Refining a minibinder against a Daldinia SMP-30/Gluconolactonase/LRE-like protein

Our target is an SMP-30/Gluconolactonase/LRE-like region domain-containing protein from Daldinia, possibly just one domain of it: MSVQSTSLELFAFEEGKTFIENIAVRTDGTLLLSTFENGRLYSLDPNAATPKAELVAEFPGANGITGVVANSSNVFTVTGGDHKPFRFTLGSMKVYTVTFEEPGLPAVVKTVAEVPDAEMLNGIAALPSRPQVVLSADSIKGRIFRIDTSTGAVDVAFSDPALEPNRSVPLGVNGIKIFESHLYFANSAKGFFGRVPIGPDGSKTGDVEIIAHISGDINPNNAYDDFDIARPAGGNPTAYVTAHLNKVYSIDLVTKEQKLFFGGGDSKAVLHPTSVATTKDGKSIYVVTGGFETFGGPAKGQVVEIPI

Our starting point is this 76-residue minibinder: MSLLEQVTKIVERLLDFFTFAKELELISSRREGGNIIARFKVINQDGNEHEVIVRARKDGKYLYVLVEKYELIKAK

Computed backbone of the complex, before any changes:
């Protein structure tokens, strides 16, 4: 009754091919899909009769990409680097832009910054008032970088113990989103979902607030990943937070109530979900996945639409 | 490759990602009907030691490996 049971698998990669790490939605409703272990950006039209992933970009000096976010209708920022499966070489993290200039032309990829002090740039969000400036979480160091993609300037917006990992799990802060003058985030290692007030430039202006804790113990089958914020049916703003192995939680951002929204148990509908994006009409979410029943198996990334 | 060896390889990849494992040691295993229950000790890159218990089963051509326990037992 409280768990959504309806979903539509729009697309899945071939087994062993692609782990989808993140997702952005373009203004025309097409999806951009970042791939962690393959280092590629794909596009997908979710409204096609048979949606297919098409290669959009590869990134110089990166064999894995992580975050993707819109700066504008036609410019997207991508983070990536050189990794030995999921462990990025220190000094390799970079920030790119992908520009869609005209229909039918290839996207233009530029390396706009290098971030040698980052160990793993993960979640990414554009500043609402200056969307060429992005914040990106370093999941391992537990801090937020600020990158001006128009100038290439990089600094640390802020650090906080609440962003840090722990001795058991090296990824702390994972997904981030900016909503109503707050940076919202999931901490995978510490198993909580929180927010921190920020100024228009992304600086920290107050203390971290913990909103919810993941249910149960943290292990490879139970950890928060990325999320998106939506307003289901005109209700309260709600985070839809992915969790390994097969779960999406909903967290009401006003009441702080968490529910198992989708999956859990033996469900195979979203296998190792990694990120979420809201549909253009606000009536559904897209969930992207690594696509395997246990972490470390062969990747078979999915794109799944779930009504909200 | 034996079924237990296949399970161990999956656990190696899983923990390499999840905790940046440096060392993995199989401590014990048993069969429980169609399942393998396997206990491991993992030391991550920072030297922190964890106990890991998995339940694995073969279902057709697929091998399912589920983590039932991941617990810090010795901090560096």
């Amino acid at each position: 009754m409280s768990v959504q049971s309806t979903s539509l698998e729009l697309f899945a990669f071939e087994e062993g091919k692609t782990f989808i790490e993140n997702i952005a939605v373009r203004t025309d409703g097409t999806l951009l899909l970042s791939t962690f272990e393959n280092g590629r950006l794909y596009s997908l039209d979710p409204n096609a009769a048979t949606p297919k992933a098409e290669l959009v970009a590869e990134f110089p000096g990166a064999n894995g990409i992580t975050g993707v976010v819109a700066n504008s209708s036609n410019v997207f920022t991508v983070t990536g680097g050189d990794h030995k499966p999921f462990r990025f070489t220190l000094g390799s993290m970079k920030v790119y832009t992908v520009t869609f200039e005209e229909p039918g032309l290839p996207a233009v990829v530029k390396t706009v910054a290098e971030v040698p002090d980052a160990e793993m740039l993960n979640g990414i969000a554009a500043l609402p008032s200056r969307p060429q400036v992005v914040l990106s979480a370093d999941s391992i160091k537990g801090r937020i970088f600020r990158i001006d993609t128009s100038t290439g300037a990089v600094d640390v917006a802020f650090s906080d113990p609440a962003l840090e990992p722990n001795r058991s799990v090296p990824l702390g802060v994972n997904g981030i989103k900016i909503f109503e003058s707050h940076l919202y985030f999931a901490n995978s290692a510490k198993g909580f979902f929180g927010r921190v007030p920020i100024g228009p430039d992304g600086s920290k202006t107050g203390d971290v607030e913990i909103i919810a804790h993941i249910s149960g113990d943290i292990n490879p089958n139970n950890a928060y990943d990325d999320f998106d914020i939506a307003r289901p049916a005109g209700g309260n703003p709600t985070a839809y937070v992915t969790a390994h192995l097969n779960k999406v939680y909903s967290i009401d951002l006003v009441t702080k109530e968490q529910k198992l929204f989708f999956g859990g148990g033996d469900s195979k509908a979203v296998l190792h979900p990694t990120s979420v994006a809201t549909t253009k009409d606000g009536k559904s979410i897209y969930v992207v996945t690594g696509g395997f029943e246990t972490f470390g198996g062969p990747a078979k990334g999915q794109v799944v639409e779930i009504p909200i | 490759m034996s079924l237990l060896e296949q399970v161990t390889k999956i656990v190696e990849r899983l923990l390499d990602f999840f905790t940046f494992a440096k060392e993995l040691e199989l401590i014990s295993s048993r069969r429980e009907g169609g399942n393998i229950i396997a206990r491991f000790k993992v030391i991550n890159q920072d030297g922190n030691e964890h106990e890991v218990i998995v339940r694995a089963r073969k279902d057709g051509k697929y091998l399912y490996v589920l983590v039932e326990k991941y617990e810090l037992i010795k901090a560096k």

The site is made mostly of target loops. One carries F86 and R87, another runs from R167 to P170, and a third from I218 to N221. The binder meets them with its first helix, the loop that follows, and several strands. Every structure and binding effect we discuss is inferred by computation, and none has been observed in an experiment. Each round is compared with the best design so far, which we call the working design.

Round 1. We begin with three swaps in the binder: F17V, L66F and Y70F. F17, in the helix, rests on target F86. On the fourth strand, L66 grazes target N221 and L245, while Y70 lies against S168, N219 and P220 and hydrogen-bonds to the S168 backbone. With these swaps introduced, the predicted affinity rises, and this becomes the working design. V17 still meets target F86, F66 settles against T294, and F70 stays on S168 and N219 without the hydrogen bond. That bond seems dispensable, but we cannot credit the gain to any one swap.

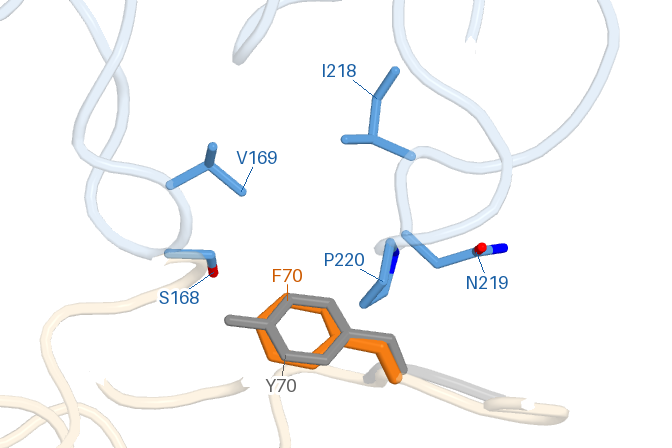
Y70F beside target S168, N219 and P220, with the old side chain in gray, the new one in orange and target residues in blue. These views use one predicted model apiece and draw its polar contacts as dashes; the description keeps to bonds found in a majority of the models.

Round 2. K61H changes a binder loop residue that only brushes target E15. What this variant does to predicted binding is essentially nothing, so the working design stands. The histidine finds no lasting partner. A lysine near a glutamate may look useful, but such a glancing encounter probably contributes little.

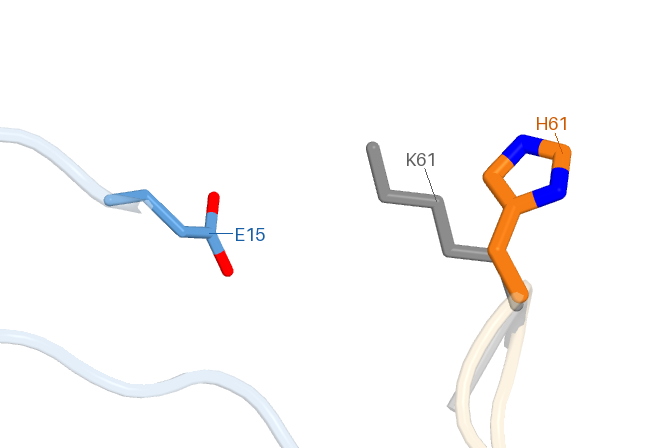
K61H, shown with target E15.

Round 3. F70W enlarges the binder ring that sits against target S168 and N219. The modelled interface after this swap is plausibly far less stable, and we keep F70. The tryptophan touches N219 but loses S168. Elsewhere, binder K61 gains a salt bridge to target E15, while binder R57 comes close to the like charge of target K268. Since both tyrosine and phenylalanine fit at position 70, the double ring is probably too bulky.

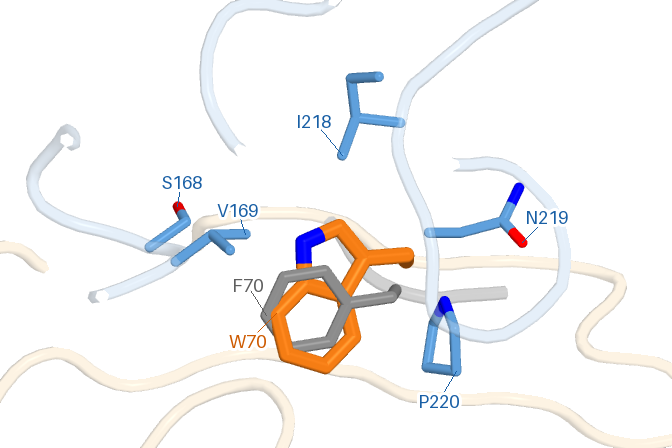
F70W among target S168, V169, I218, N219 and P220.

Round 4. L63Y is on the binder's fourth strand, where the leucine skims target F295, G296 and G297. With the tyrosine in place, predicted affinity holds steady, and the swap is set aside. Y63 forms backbone-to-backbone hydrogen bonds with target F295 and G296. Such bonds do not use the side chain, which may be why the ring earns nothing.

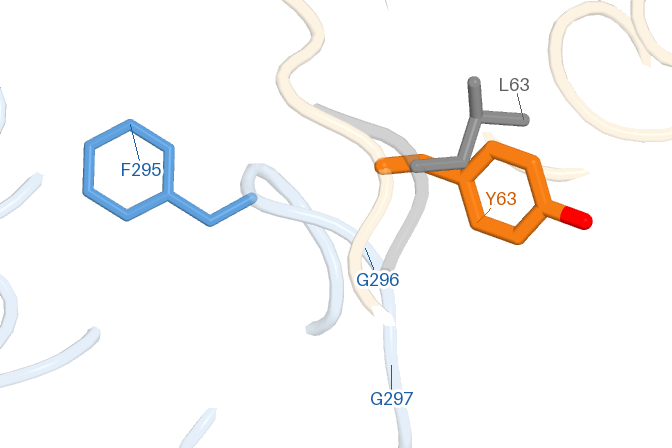
L63Y near target F295, G296 and G297, with the old binder laid onto the new pose.

Round 5. H50Y, on the binder's third strand, replaces a histidine that leans on target S168 and hydrogen-bonds to it. Relative to the working design, the variant does essentially nothing to computed binding, so H50 stays. The tyrosine bonds to the S168 backbone, and the pose shifts. Binder R13 gains a salt bridge to target E37, and binder L15 and F18 reach target P220 and A223, respectively. Meanwhile, binder D16 loses its salt bridge to target R87, and binder T19 and N44 lose their hydrogen bonds to the target backbone. Gains and losses seem to cancel.

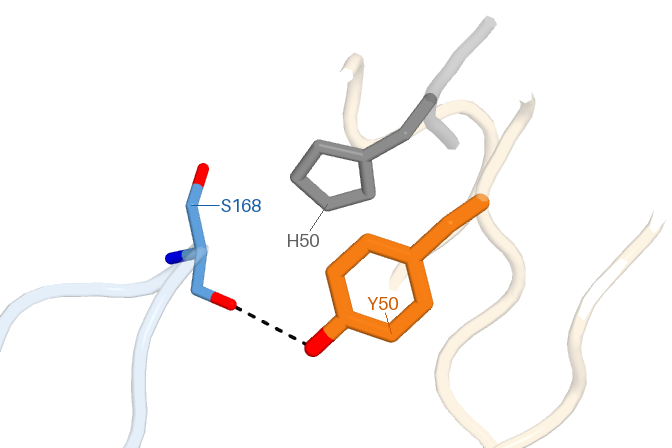
H50Y next to target S168.

Round 6. F18L changes a residue in the binder's helix whose ring nestles among target V169, I218, N219 and P220. The predicted interface is plausibly much less stable afterward, and F18 remains. Of those partners, leucine keeps only P220. Binder F70 picks up contact with that proline, while binder L14 loses it. Leucine is hydrophobic too, but it apparently lacks the reach and flat face needed to span the two target loops.

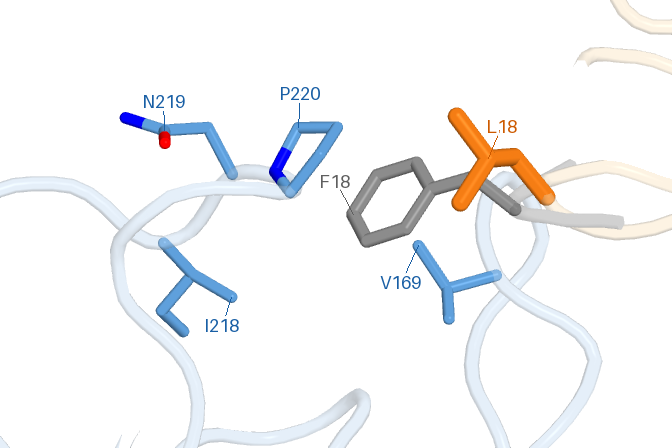
F18L amid target V169, I218, N219 and P220.

Round 7. Y64L, on the binder's fourth strand, removes a ring in faint contact with target E293, T294, F295 and P298. With the leucine introduced, modelled affinity stays level, and the working design is unchanged. L64 now grazes target D266 and K268. Binder F66 also meets D266, and binder D59 approaches that same negative charge. Neither side chain at position 64 engages firmly here, which may explain the indifference.

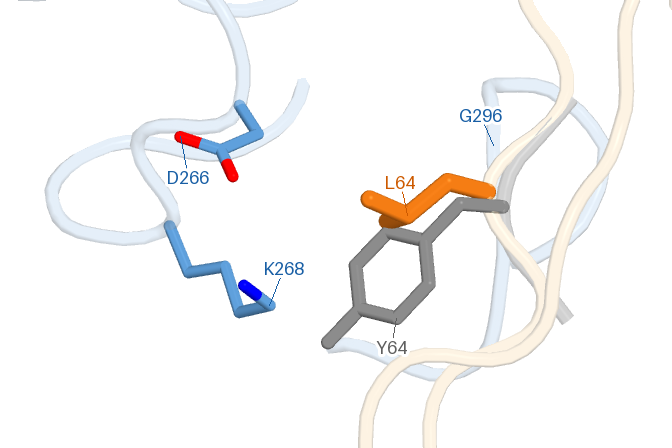
Y64L with target D266, K268 and G296, the old binder laid onto the new pose.

Round 8. Y62R alters the same binder strand, where the tyrosine hydrogen-bonds to target E15 and lies against E15, G297 and P298. The effect on predicted binding is essentially nil, so we retain Y62. The arginine forms salt bridges with target E15 and E293. Charges must shed water to pair up, and these pairs may only repay that cost and the lost packing of the ring.

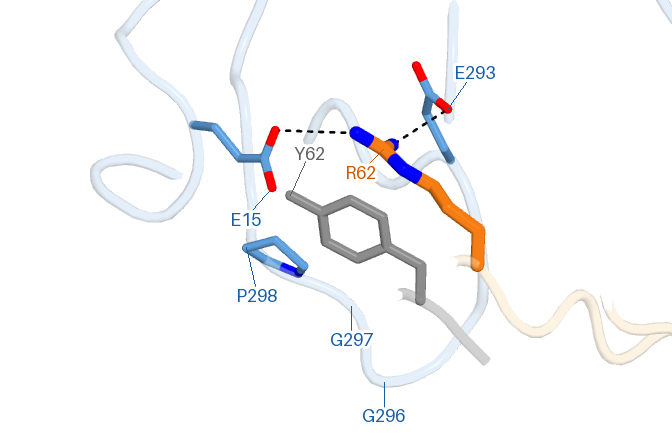
Y62R near target E15, E293, G297 and P298.

Round 9. N48H is on the binder's third strand, where the asparagine rests against target R167 and hydrogen-bonds to its backbone. The computed interface is plausibly as stable as before, and the swap is not carried forward. Histidine keeps the contact with R167 but gives up the bond, while binder F66 gains contact with target L245. The bond is likely worth little, or is offset by the new packing.

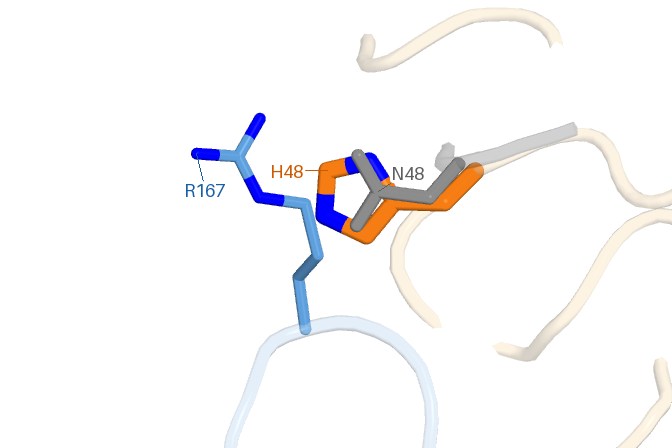
N48H beside target R167.

Round 10. I10T, T19S and F66A come together. In the binder's helix, I10 touches target F295, and T19 hydrogen-bonds to the backbone of target S168. Binder F66 rests on target T294. With these swaps introduced, predicted affinity falls, and we keep none of them. The new side chains make only glancing contact: T10 with target T294, S19 with S168 and P170, and A66 with N221. New hydrogen bonds from the backbone of binder D16 to target R87, and from binder Y64 to target K268, do not compensate. Lost nonpolar surface is a likely cause, though we cannot single out a position.

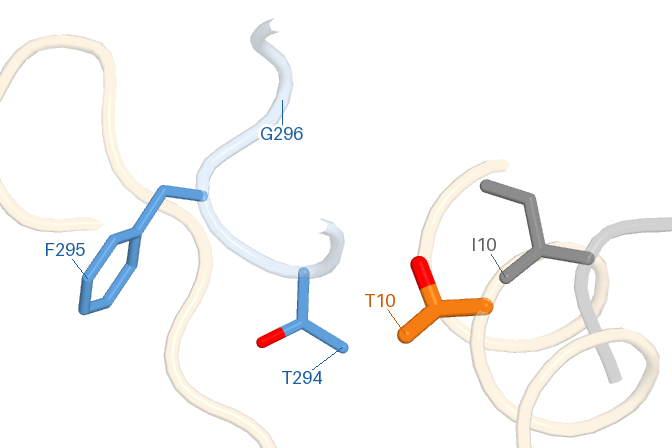
I10T alongside target T294, F295 and G296.

Round 11. F18I returns to the binder ring lying among target V169, I218, N219 and P220. This variant reduces predicted binding relative to the working design, so again F18 stays. Like leucine, isoleucine retains only P220, and binder F70 again gains contact with that proline. The penalty is smaller than with leucine, a difference the contacts do not clearly explain. Both results suggest that this spot needs the breadth of an aromatic ring.

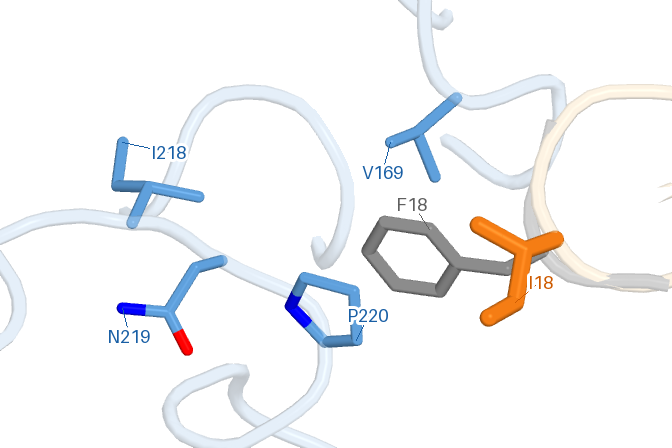
F18I amid target V169, I218, N219 and P220.

Round 12. T19I replaces the threonine in the binder's helix that hydrogen-bonds to the backbone of target S168. The modelled interface is plausibly more stable, and this becomes the working design, with the first round's swaps retained. I19 lies against target V169 and P170. Binder R13 gains a salt bridge to target E37, binder D16 meets target F86, and binder V17 reaches target F19. In exchange, D16 loses its salt bridge to target R87, and binder N44 and N48 lose, respectively, a hydrogen bond and packing with target R167. Covering a valine and a proline with a nonpolar side chain is probably worth more than the threonine's bond, although the surrounding changes may contribute.

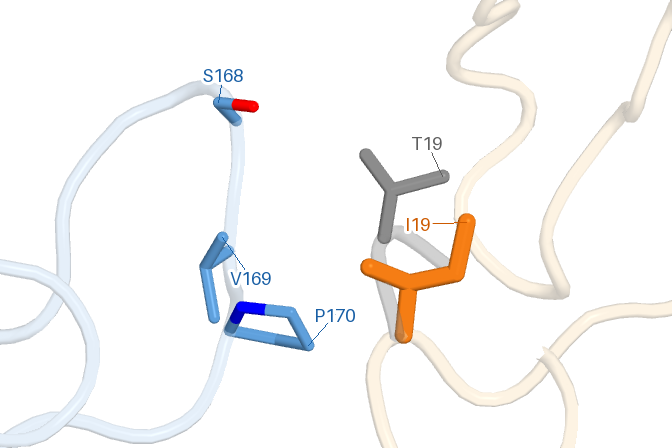
T19I against target S168, V169 and P170.

Round 13. I10V trims a residue in the binder's helix that now rests on target E293 and T294. With the valine introduced, predicted affinity holds steady, and we stay with I10. V10 has no persistent contact with the target, so the isoleucine's packing appears to be peripheral.

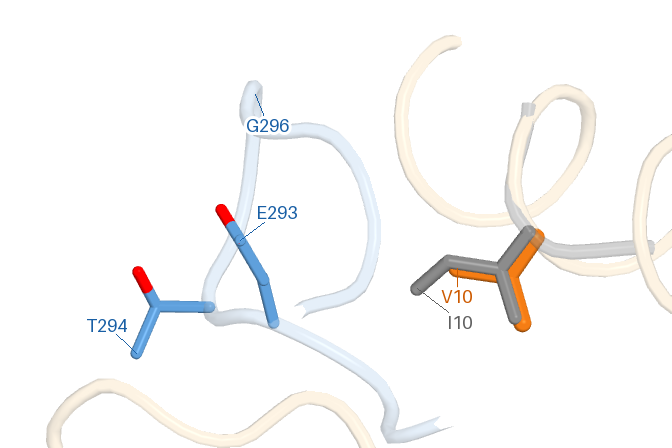
I10V near target E293, T294 and G296.

Round 14. Now we combine L14W, V17Y and L63K. Binder L14 sits against target P220, F292 and T294, and binder V17 against target F19, F86 and F292. Binder L63 bonds to target F295, backbone to backbone. The variant sharply reduces computed binding and is dropped. W14 keeps target P220 but trades F292 and T294 for N221 and L245. Y17 adds target H244 to its neighbors, and K63 preserves the backbone bond. Two large rings may crowd this face of the helix, but no swap is isolated, and the new charge could matter too.

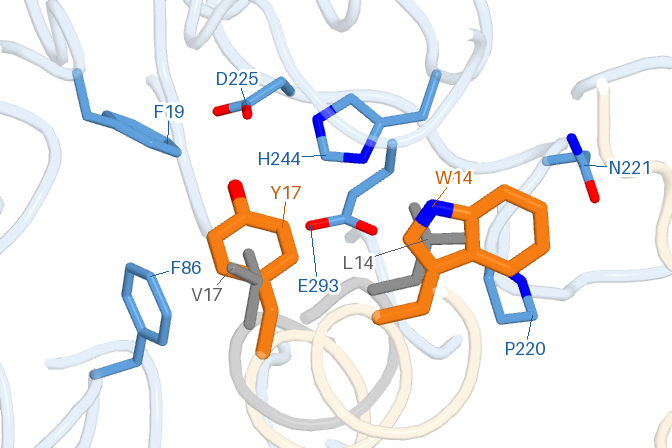
V17Y and L14W among target F19, F86, P220, N221 and H244.

Round 15. Here the swaps are V17E, K61E and L63F. Binder V17 touches target F19, F86 and F292, binder K61 skims target F295 through G297, and binder L63 has its backbone bond to F295. The predicted interface is plausibly as stable as before, so the working design stands. E17 keeps target F19 and F86, loses F292, and hydrogen-bonds to H272. E61 remains marginal, and F63 keeps the backbone bond. Binder I10 and R13 also gain contact with target G296 and F86, respectively. The bond to the histidine may help position 17 tolerate a charge, though the swaps could be masking one another.

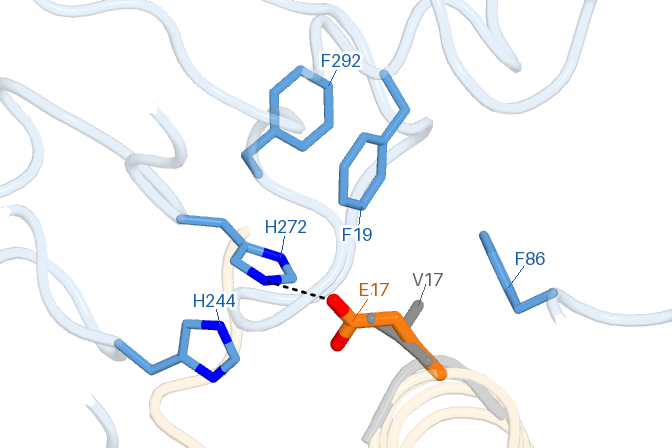
V17E with target F19, F86, H244, H272 and F292.

The best design overall comes from round 12 and carries F17V, T19I, L66F and Y70F. It is predicted to bind better than the starting design, with a confidently modelled interface: MSLLEQVTKIVERLLDVFIFAKELELISSRREGGNIIARFKVINQDGNEHEVIVRARKDGKYLYVFVEKFELIKAK

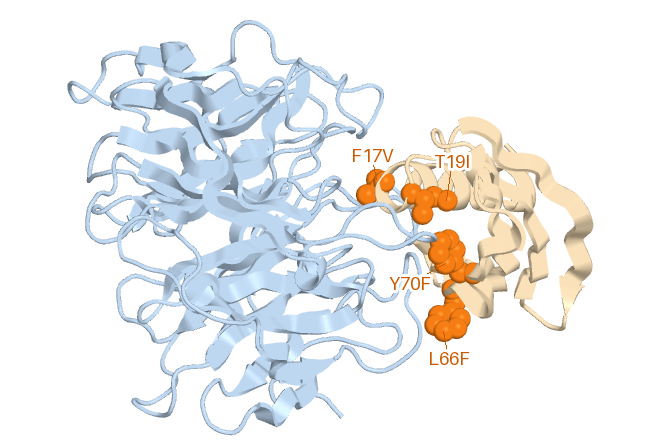
The whole final complex, with the target in pale blue, the binder in pale orange and the side chains that differ from the start as orange spheres.

So what does this target want? Above all, the predictions favor well-fitted nonpolar side chains against its loops around V169 and P220. That means phenylalanine at binder position 18, isoleucine at 19, and a single ring at 70. Binder L14 and V17 extend this surface toward target F292, although neither was tested alone. Binder F20, never varied, covers target F86, R87, I140, P170 and L171.

Around that core, the model has binder positions 63 and 65 bonding to the target backbone at F295 and T294, and position 67 bonding through its backbone to N221. Binder R13, D46 and R57 supply salt bridges. Positions 10, 48, 50 and 61 through 64 each accept a swap with little predicted change, and the new salt bridges from position 62 bring no net gain.

The predictions argue against leucine or isoleucine at binder position 18 and against tryptophan at 70. More tentatively, they argue against shrinking positions 10, 19 and 66 together, and against combining large rings at 14 and 17 with a lysine at 63.